Antibody Fv designs against an Aureimonas HTH LysR-type domain

The starting antibody Fv covered a largely hydrophobic surface formed by the target's amino terminus and nearby helices and loops. The target was an HTH LysR-type domain-containing protein from unclassified Aureimonas, possibly a single domain of it. All structures and binding changes here were computed, and none was checked by measurement.

Target sequence: MTIELRHLRCALAAADHGSFRRAAGALGVRPSSVSRRIRDLEAMLDVKIFVRSSGGVQVTASGQGFRGGPGKPDQCLEWIAC

Starting Fv: VH: EVQLLESGPELVRLGASVKVSCKASGYTFTSVYDYWVKQSHGKSLEWIGYILTEVGFTSYNQKFKGKATLTVDKSSSTAFMHLNSLTSEDSAVYYCARPAYDYETGIIHDYWGQGTSVTVSS VL: DIVMTQAAPSVPVTPGESVSISCRSSKSLVDSNGYNGLYWFLQRPGQSPQLLIYRASNRASGVPDRFSGSGSGTAFTLRISKVEAEDVGVYYCMQHLQLRTTFGGGTKLDVK

Here is the predicted structure of the unmutated complex.
């Protein structure tokens, strides 16, 4: 599996929303697709980006680069993903 | 159509630092990371690390932790590699590369810069 | 880390003949989705590396049919049929199972 833009979109949306389900809603995909893409991304990077909690998901220390900066991650990825 | 243009050759002194740039032009927006490779004269290819260009996440070969730092400037589509505390063992050609995935065809491309020669002198 | 081994540092060949270049990995390169993470590159003299084969057996864009890749798991072969003078260079295998990449030591194709 190669890292694709869809994997990054899932991670950025999950970091933004704090929830795989809400990220799925924002992306127009099933929650199981978000979960699978994030699991595949973590395997390809050999890093845990998220931990689950009763309140949703939280970004790990290793995943801090997925919190995004100025400008919306979805705008950048939407333009790139076409 | 995709081109990666690296900065020109560098002649630097022992203990100094150097910053190599890798500017992408004509690239598709499906490329999501840049990686760097070292090749000492007459030697094999040695992976240095990668950077996810959209978010700035980095990972390094243990050999290069503390030696190399990877950054990007998204506005100029330019990736950078900074090498510090140069020794003669750092003399090499340094390549940047960007894989690209075409999800319409499933074809993988791997675009490479022309290489940047770094020579460390006393 | 995944160690990539190319046992032959060079292989002599006469133009028009066929040659095989071997590569072994210290662990299986097949991911959980069934994709193979083995890539082959050619570095011609004075040039940057060029992707030849991705996912063990797929030719990159513009690569002639005389190049083919095979193998799975931990043992891989690049075959070049009807070698041409322009095929001279060093051939590298590389694992891309993870983004933490490792290269083989290279095999020089010595075309007479």
């Amino acid at each position: 599996m190669t890292i694709e833009l869809r994997h990054l979109r899932c991670a950025l949306a999950a970091a933004d929303h704090g929830s795989f389900r809400r990220a799925a809603g924002a992306l127009g995909v099933r929650p199981s697709s978000v979960s699978r893409r994030i699991r595949d991304l973590e395997a390809m990077l050999d890093v845990k980006i998220f931990v689950r909690s009763s309140g949703g998901v939280q970004v790990t220390a290793s995943g801090q680069g997925f919190r995004g900066g100025p400008g919306k991650p979805d705008q950048c990825l939407e333009w790139i993903a076409c | 159509e995709v081109q990666l243009l690296e900065s020109g050759p560098e002649l630097v002194r022992l203990g100094a630092s150097v910053k190599v740039s890798c500017k992408a032009s004509g690239y598709t927006f499906t490329s999501v990371y840049d990686y760097w490779v070292k090749q000492s004269h007459g030697k094999s290819l040695e992976w240095i690390g990668y950077i996810l260009t959209e978010v700035g996440f980095t990972s390094y070969n243990q050999k290069f932790k503390g030696k190399a730092t990877l950054t990007v400037d998204k506005s100029s589509s330019t990736a950078f590699m900074h090498l510090n505390s140069l020794t003669s063992e750092d003399s090499a050609v340094y390549y940047c590369a960007r894989p690209a995935y075409d999800y319409e065809t499933g074809i993988i491309h791997d675009y490479w810069g022309q290489g940047t020669s770094v020579t460390v002198s006393s | 880390d995944i160690v990539m081994t190319q046992a032959a540092p060079s292989v002599p060949v006469t133009p028009g003949e066929s040659v095989s270049i071997s590569c072994r990995s210290s662990k299986s390169l097949v991911d959980s989705n069934g994709y193979n993470g083995l890539y082959w590159f050619l570095q011609r003299p004075g040039q940057s590396p060029q992707l030849l084969i991705y996912r063990a057996s797929n030719r990159a864009s513009g690569v002639p049919d005389r190049f083919s890749g095979s193998g799975s798991g931990t043992a891989f072969t690049l075959r070049i049929s009807k070698v041409e003078a322009e095929d001279v260079g060093v051939y590298y295998c590389m694992q891309h199972l993870q983004l933490r990449t490792t290269f083989g030591g290279g095999t020089k194709l010595d075309v007479k």

Numbering runs sequentially along each chain, without an antibody numbering scheme. Binder residues are labelled heavy-chain or light-chain, and all others belong to the target. Each design was built on and compared with the incumbent, the best design up to that point.

Design 1. Light-chain Y39R/L99Y replaced a tyrosine that grazed the target's Thr2 and a leucine that packed against Ile3 and shared a backbone hydrogen bond with Met44. The result was a large predicted loss, with no reliable pose. Added charge or added bulk may have been responsible, but the two mutations could not be separated.

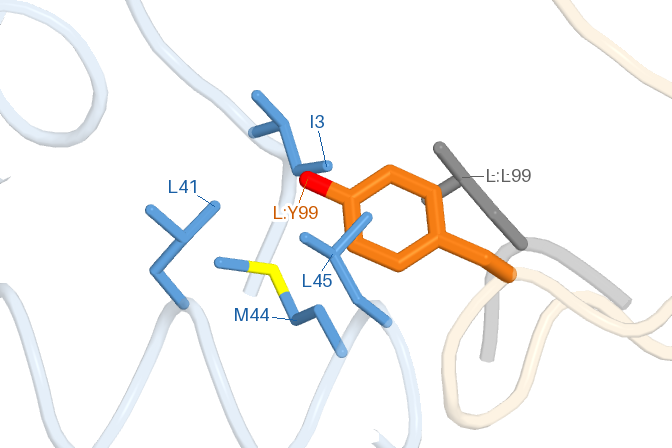
Light-chain L99Y is overlaid on the earlier pose near Ile3, Met44 and Leu45, with the old side chain gray, the new one orange and target residues blue. Each close-up shows one of several predicted models, with close polar atoms joined by dashes; only those that persist from model to model count as bonds in the text.

Design 2. Heavy-chain V55I enlarged a CDR-H2 residue that rested on the target's Leu12. Computed binding stayed about level. The isoleucine also reached Phe66, but the pose shifted and heavy-chain Phe57 left Val47, so the changes may have cancelled.

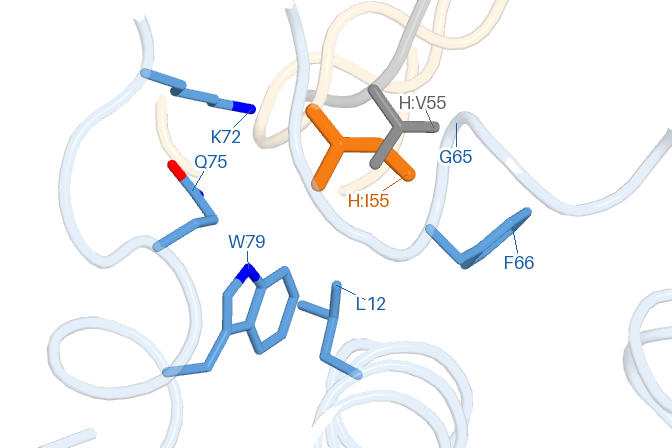
Heavy-chain V55I is shown with the target's Leu12, Gly65 and Phe66.

Design 3. Heavy-chain F29M altered a CDR-H1 residue with no consistent target contact. No real change was predicted, and methionine found no steady partner either. Elsewhere, heavy-chain Glu54 met Leu5 and heavy-chain Tyr103 hydrogen-bonded to Glu4, while heavy-chain Phe57 lost Val47.

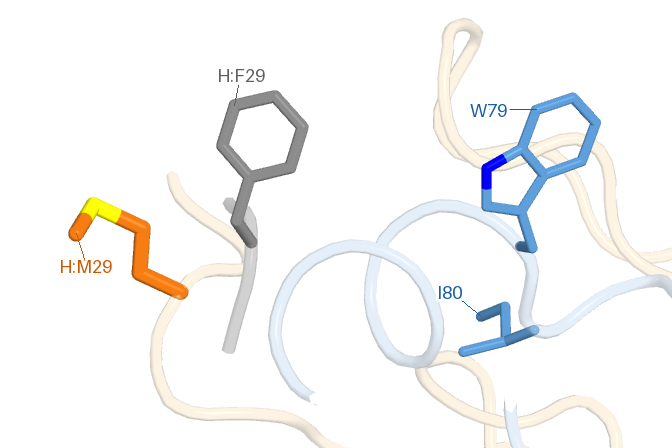
Heavy-chain F29M is shown with the target's Trp79 and Ile80.

Design 4. Light-chain L99R put a charge in place of the CDR-L3 leucine lying against the target's Ile3 and Met44. Computed binding went down sharply, and the complex could not be placed with confidence. These greasy neighbours probably offered nothing to repay the cost of stripping water from arginine.

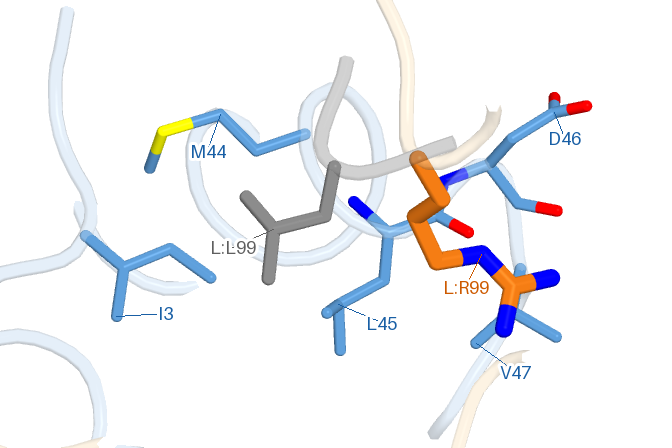
Light-chain L99R is overlaid on the earlier pose near Ile3, Met44, Leu45 and Asp46.

Design 5. Light-chain R55W/Q98I replaced a CDR-L2 arginine that brushed the target's Thr2 and a CDR-L3 glutamine that packed against Asp46. The pair gave a predicted gain and became the incumbent. In a shifted pose, the tryptophan lay against Met1, light-chain Asn33 lost that contact, and the isoleucine stayed on Asp46. A broad aromatic face suits methionine, although neither mutation could be credited alone.

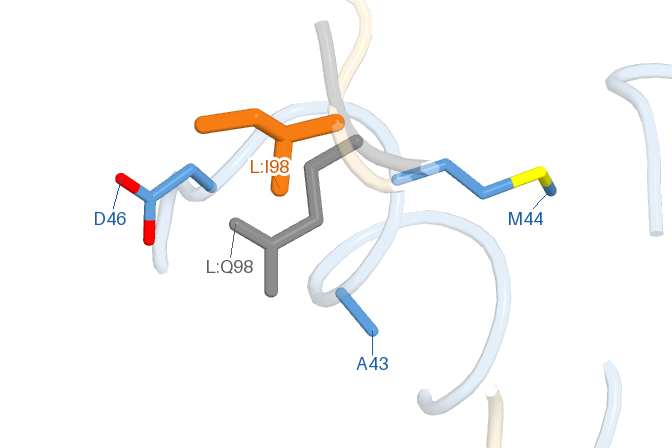
Light-chain Q98I is shown with the target's Ala43, Met44 and Asp46.

Design 6. Heavy-chain F57M changed a CDR-H2 ring that sat against the target's Val47 and Phe66. Computed binding went up, and the mutation was carried forward. Methionine kept Val47 and traded Phe66 for Leu45, suggesting that a flexible hydrophobic side chain fitted this patch better than a rigid ring.

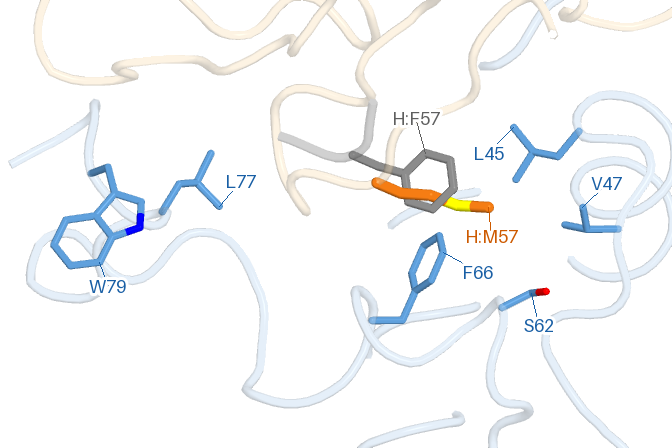
Heavy-chain F57M is shown with the target's Leu45, Val47 and Phe66.

Design 7. Heavy-chain Y103G and light-chain L97G removed side chains that only skimmed the target's Glu4 and Met44, respectively. Together they were expected to hurt badly, and no dependable pose emerged. Such light contacts did not explain the loss, though glycine may have loosened either CDR3 loop.

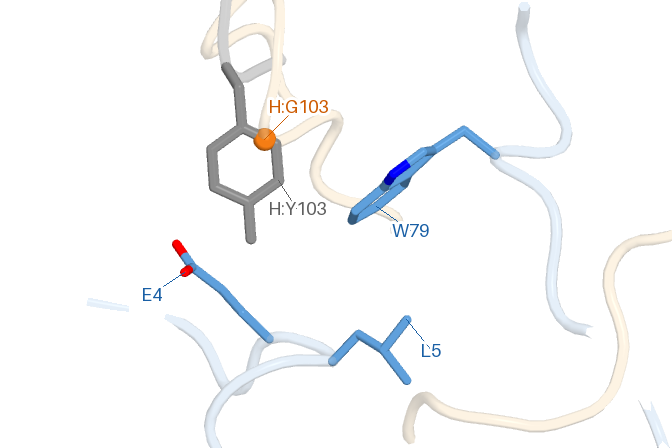
Heavy-chain Y103G is shown with the target's Glu4, Leu5 and Trp79.

Design 8. Light-chain D31V replaced a CDR-L1 aspartate that packed against the target's Met1 and hydrogen-bonded to its backbone. A large predicted loss followed. Valine hardly reached Met1 and had no side-chain group able to make the bond, which had probably anchored the target's amino terminus.

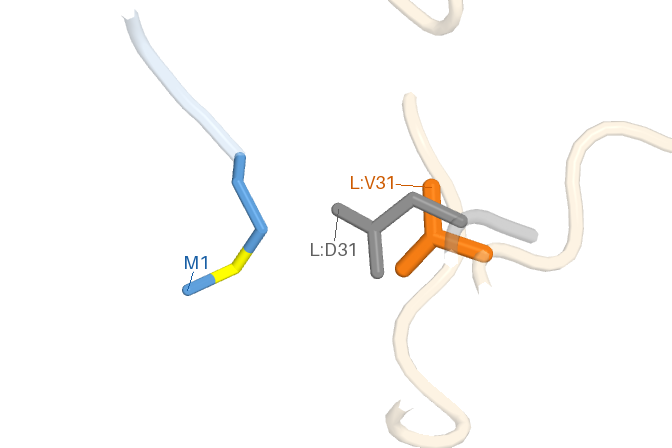
Light-chain D31V is shown with the target's Met1.

Design 9. Light-chain Y35I changed another CDR-L1 residue, in only glancing contact with the target's Met1. It was expected neither to help nor to hurt. Isoleucine did pack against Met1, but further cover on an already engaged residue apparently added little.

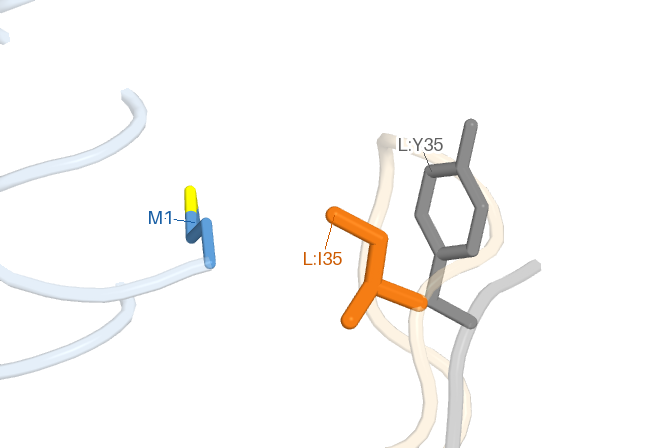
Light-chain Y35I is shown with the target's Met1.

Design 10. Heavy-chain Y103R replaced the CDR-H3 tyrosine that grazed the target's Glu4. This was expected to help, and the design became the incumbent. Arginine formed a salt bridge with Glu4, and heavy-chain Glu54 gained contact with Leu77. The charge pairing seemed to outweigh any repulsion from the target's nearby Arg6.

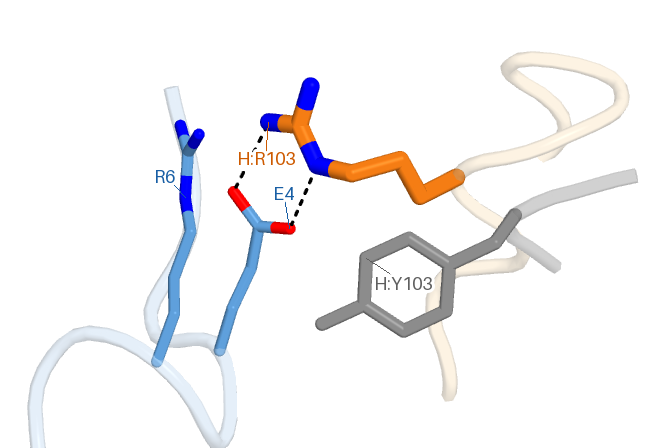
Heavy-chain Y103R is shown near Glu4 and Arg6, with the old binder overlaid on the new pose.

Design 11. Heavy-chain E54V swapped out a CDR-H2 glutamate resting on the target's Pro70 and Leu77. Computed binding scarcely moved. Valine packed against Leu8 instead, in what looked like an even exchange.

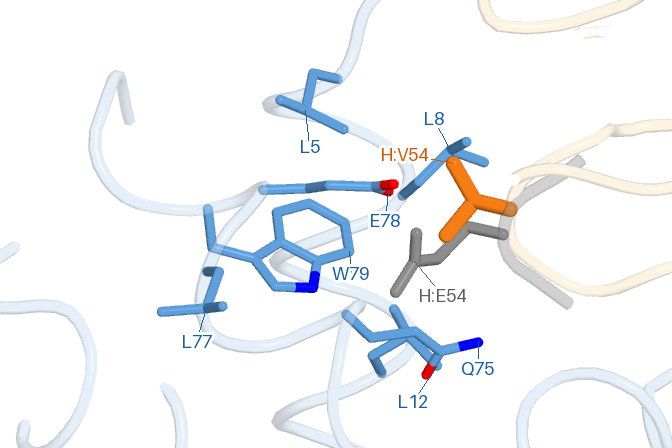
Heavy-chain E54V is shown with the target's Leu5, Leu8, Leu12 and Leu77.

Design 12. Heavy-chain Y50F took the hydroxyl off a CDR-H2 ring that lay against the target's Leu45. The predicted loss was large, and the pose became uncertain. The packing contact did not account for this, since phenylalanine keeps the ring. The hydroxyl may have supported the binder's own structure.

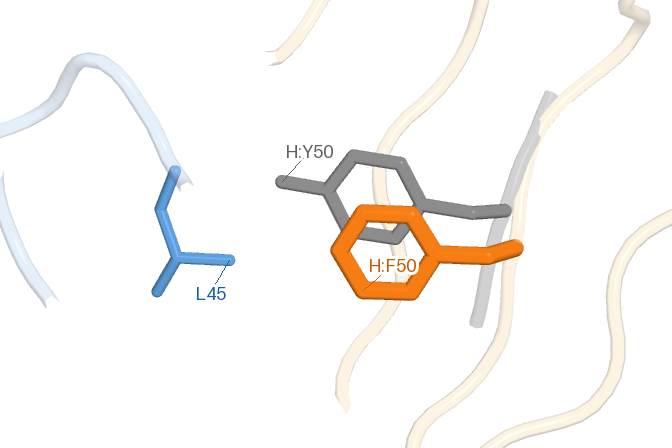
Heavy-chain Y50F is overlaid on the earlier pose beside Leu45.

Design 13. Light-chain L99M changed the leucine that packed on the target's Ile3 and bonded to the Met44 backbone. The predicted effect was negligible. Methionine preserved both interactions and added packing against Met44 and Leu45, so a flexible nonpolar substitute appeared acceptable but no better.

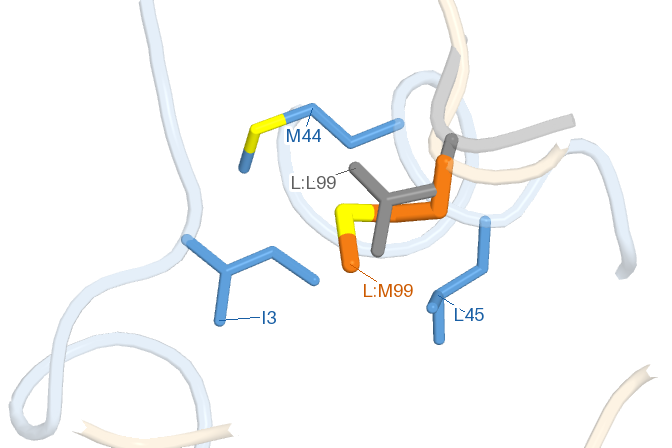
Light-chain L99M is shown with the target's Ile3, Met44 and Leu45.

Design 14. Heavy-chain R103L removed the arginine that paired with the target's Glu4 and lay near Arg6. Computed binding went down. Leucine made only marginal contact with Glu4, and heavy-chain Glu54 lost Leu77. This supported the view that the salt bridge was worth its proximity to a like charge.

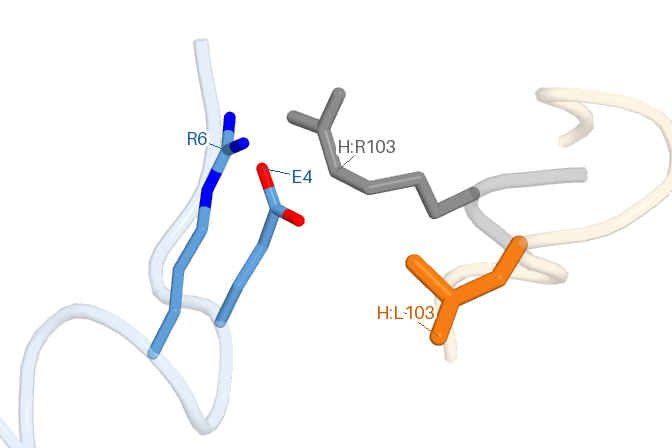
Heavy-chain R103L is shown with the target's Glu4 and Arg6.

Design 15. Heavy-chain F29R and light-chain L99F replaced a phenylalanine now brushing the target's Ile80 and the leucine at Ile3 and Met44. The combination produced a large predicted loss. The arginine merely grazed Leu5, while the new ring packed against Ile3, Met44 and Leu45 and kept the backbone bond. The pose shifted, adding contacts elsewhere with Phe66 and Met44 but pulling light-chain Trp55 from Met1, heavy-chain Leu52 from Leu45 and heavy-chain Glu54 from Leu77. The ring may have forced that movement, though it was not tested alone.

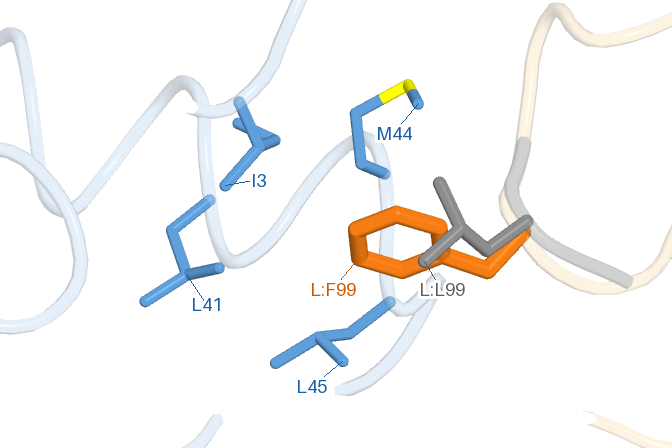
Light-chain L99F is shown with the target's Ile3, Leu41, Met44 and Leu45.

Design 16. Heavy-chain R103I and light-chain L99Y replaced the arginine bridging to the target's Glu4 and the leucine beside Ile3 and Met44. Computed binding fell steeply. Isoleucine scarcely met Glu4, while tyrosine packed against Ile3 and Met44, kept the Met44 bond and added one to the Ile3 backbone. As the pose moved, heavy-chain Tyr101 lost Thr2, light-chain Trp55 lost Met1, and light-chain Ser32 lost its hydrogen bond to Asp40. Both the missing salt bridge and the bulkier ring could have contributed.

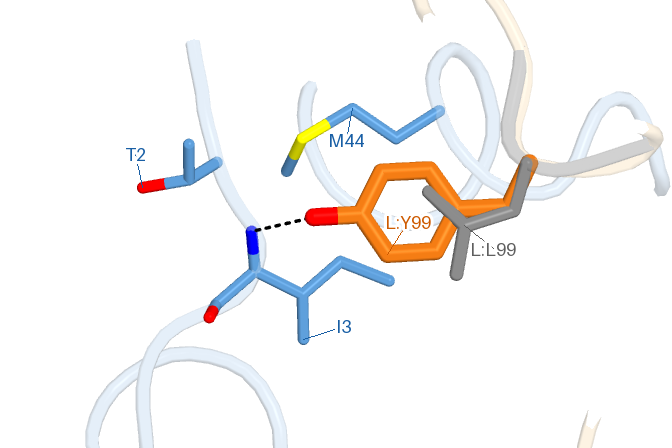
Light-chain L99Y is shown near Thr2, Ile3 and Met44, with the old binder overlaid on the new pose.

Design 17. Heavy-chain E54V and light-chain L99M together replaced the glutamate on the target's Pro70 and Leu77 and the leucine at Ile3 and Met44. Predicted binding was essentially unchanged. Each new residue repeated the contacts it had made alone, and combining them revealed no hidden benefit.

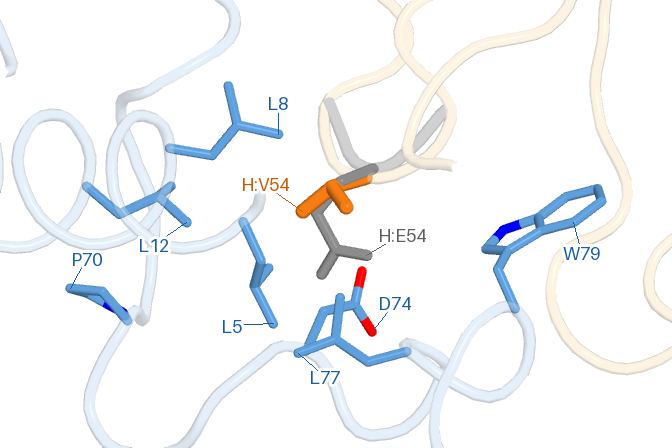
Heavy-chain E54V is shown with the target's Leu8, Pro70 and Leu77.

Design 18. Heavy-chain F29S shrank the residue that lightly touched the target's Ile80. Computed binding held roughly steady. Serine had no consistent partner and heavy-chain Glu54 lost Leu77, suggesting that neither original contact mattered much.

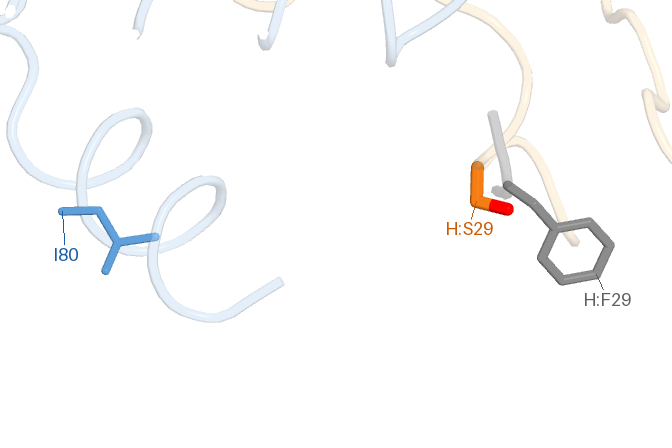
Heavy-chain F29S is shown with the target's Ile80.

The best overall was Design 10, carrying light-chain R55W/Q98I and heavy-chain F57M/Y103R. It showed a large predicted gain over the start and a confidently modelled interface.

Final Fv: VH: EVQLLESGPELVRLGASVKVSCKASGYTFTSVYDYWVKQSHGKSLEWIGYILTEVGMTSYNQKFKGKATLTVDKSSSTAFMHLNSLTSEDSAVYYCARPAYDRETGIIHDYWGQGTSVTVSS VL: DIVMTQAAPSVPVTPGESVSISCRSSKSLVDSNGYNGLYWFLQRPGQSPQLLIYWASNRASGVPDRFSGSGSGTAFTLRISKVEAEDVGVYYCMQHLILRTTFGGGTKLDVK

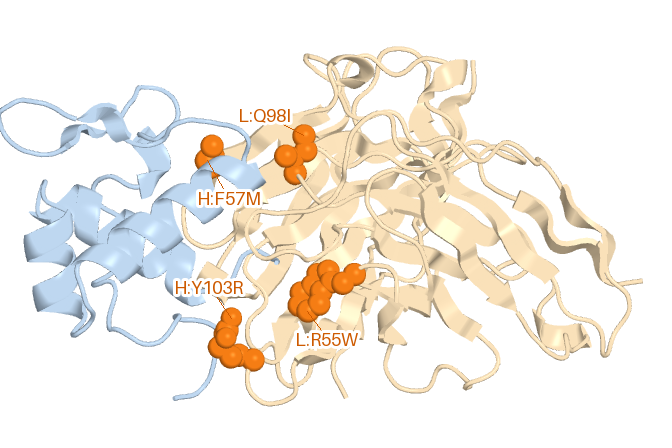
The final complex is shown with the target pale blue, the binder pale orange and side chains that differ from the start as orange spheres.

At the target's amino terminus, the predictions favored a hydrogen-bonding aspartate at light-chain 31 for the Met1 backbone and a positively charged arginine at heavy-chain 103 for Glu4. Light-chain Trp55 on Met1 and light-chain Ile98 on Asp46 were favored as a pair. Heavy-chain Val32, never varied, covered Ile3 through Leu5 and Leu8.

Around the target's Met44, Leu45 and Val47, the predictions favored nonpolar side chains without extra bulk: methionine at heavy-chain 57, and leucine or methionine at light-chain 99, which also reached Ile3. Heavy-chain 50 was best left as tyrosine. Heavy-chain 29, 54 and 55 and light-chain 35 tolerated some substitutions without predicted benefit.

The predictions argued against arginine at light-chain 99, and against losing the light-chain Asp31 hydrogen bond, the heavy-chain Tyr50 hydroxyl or the salt bridge to Glu4. Aromatic rings at light-chain 99 and glycines in the CDR3 loops also looked risky, though they appeared only in paired mutations.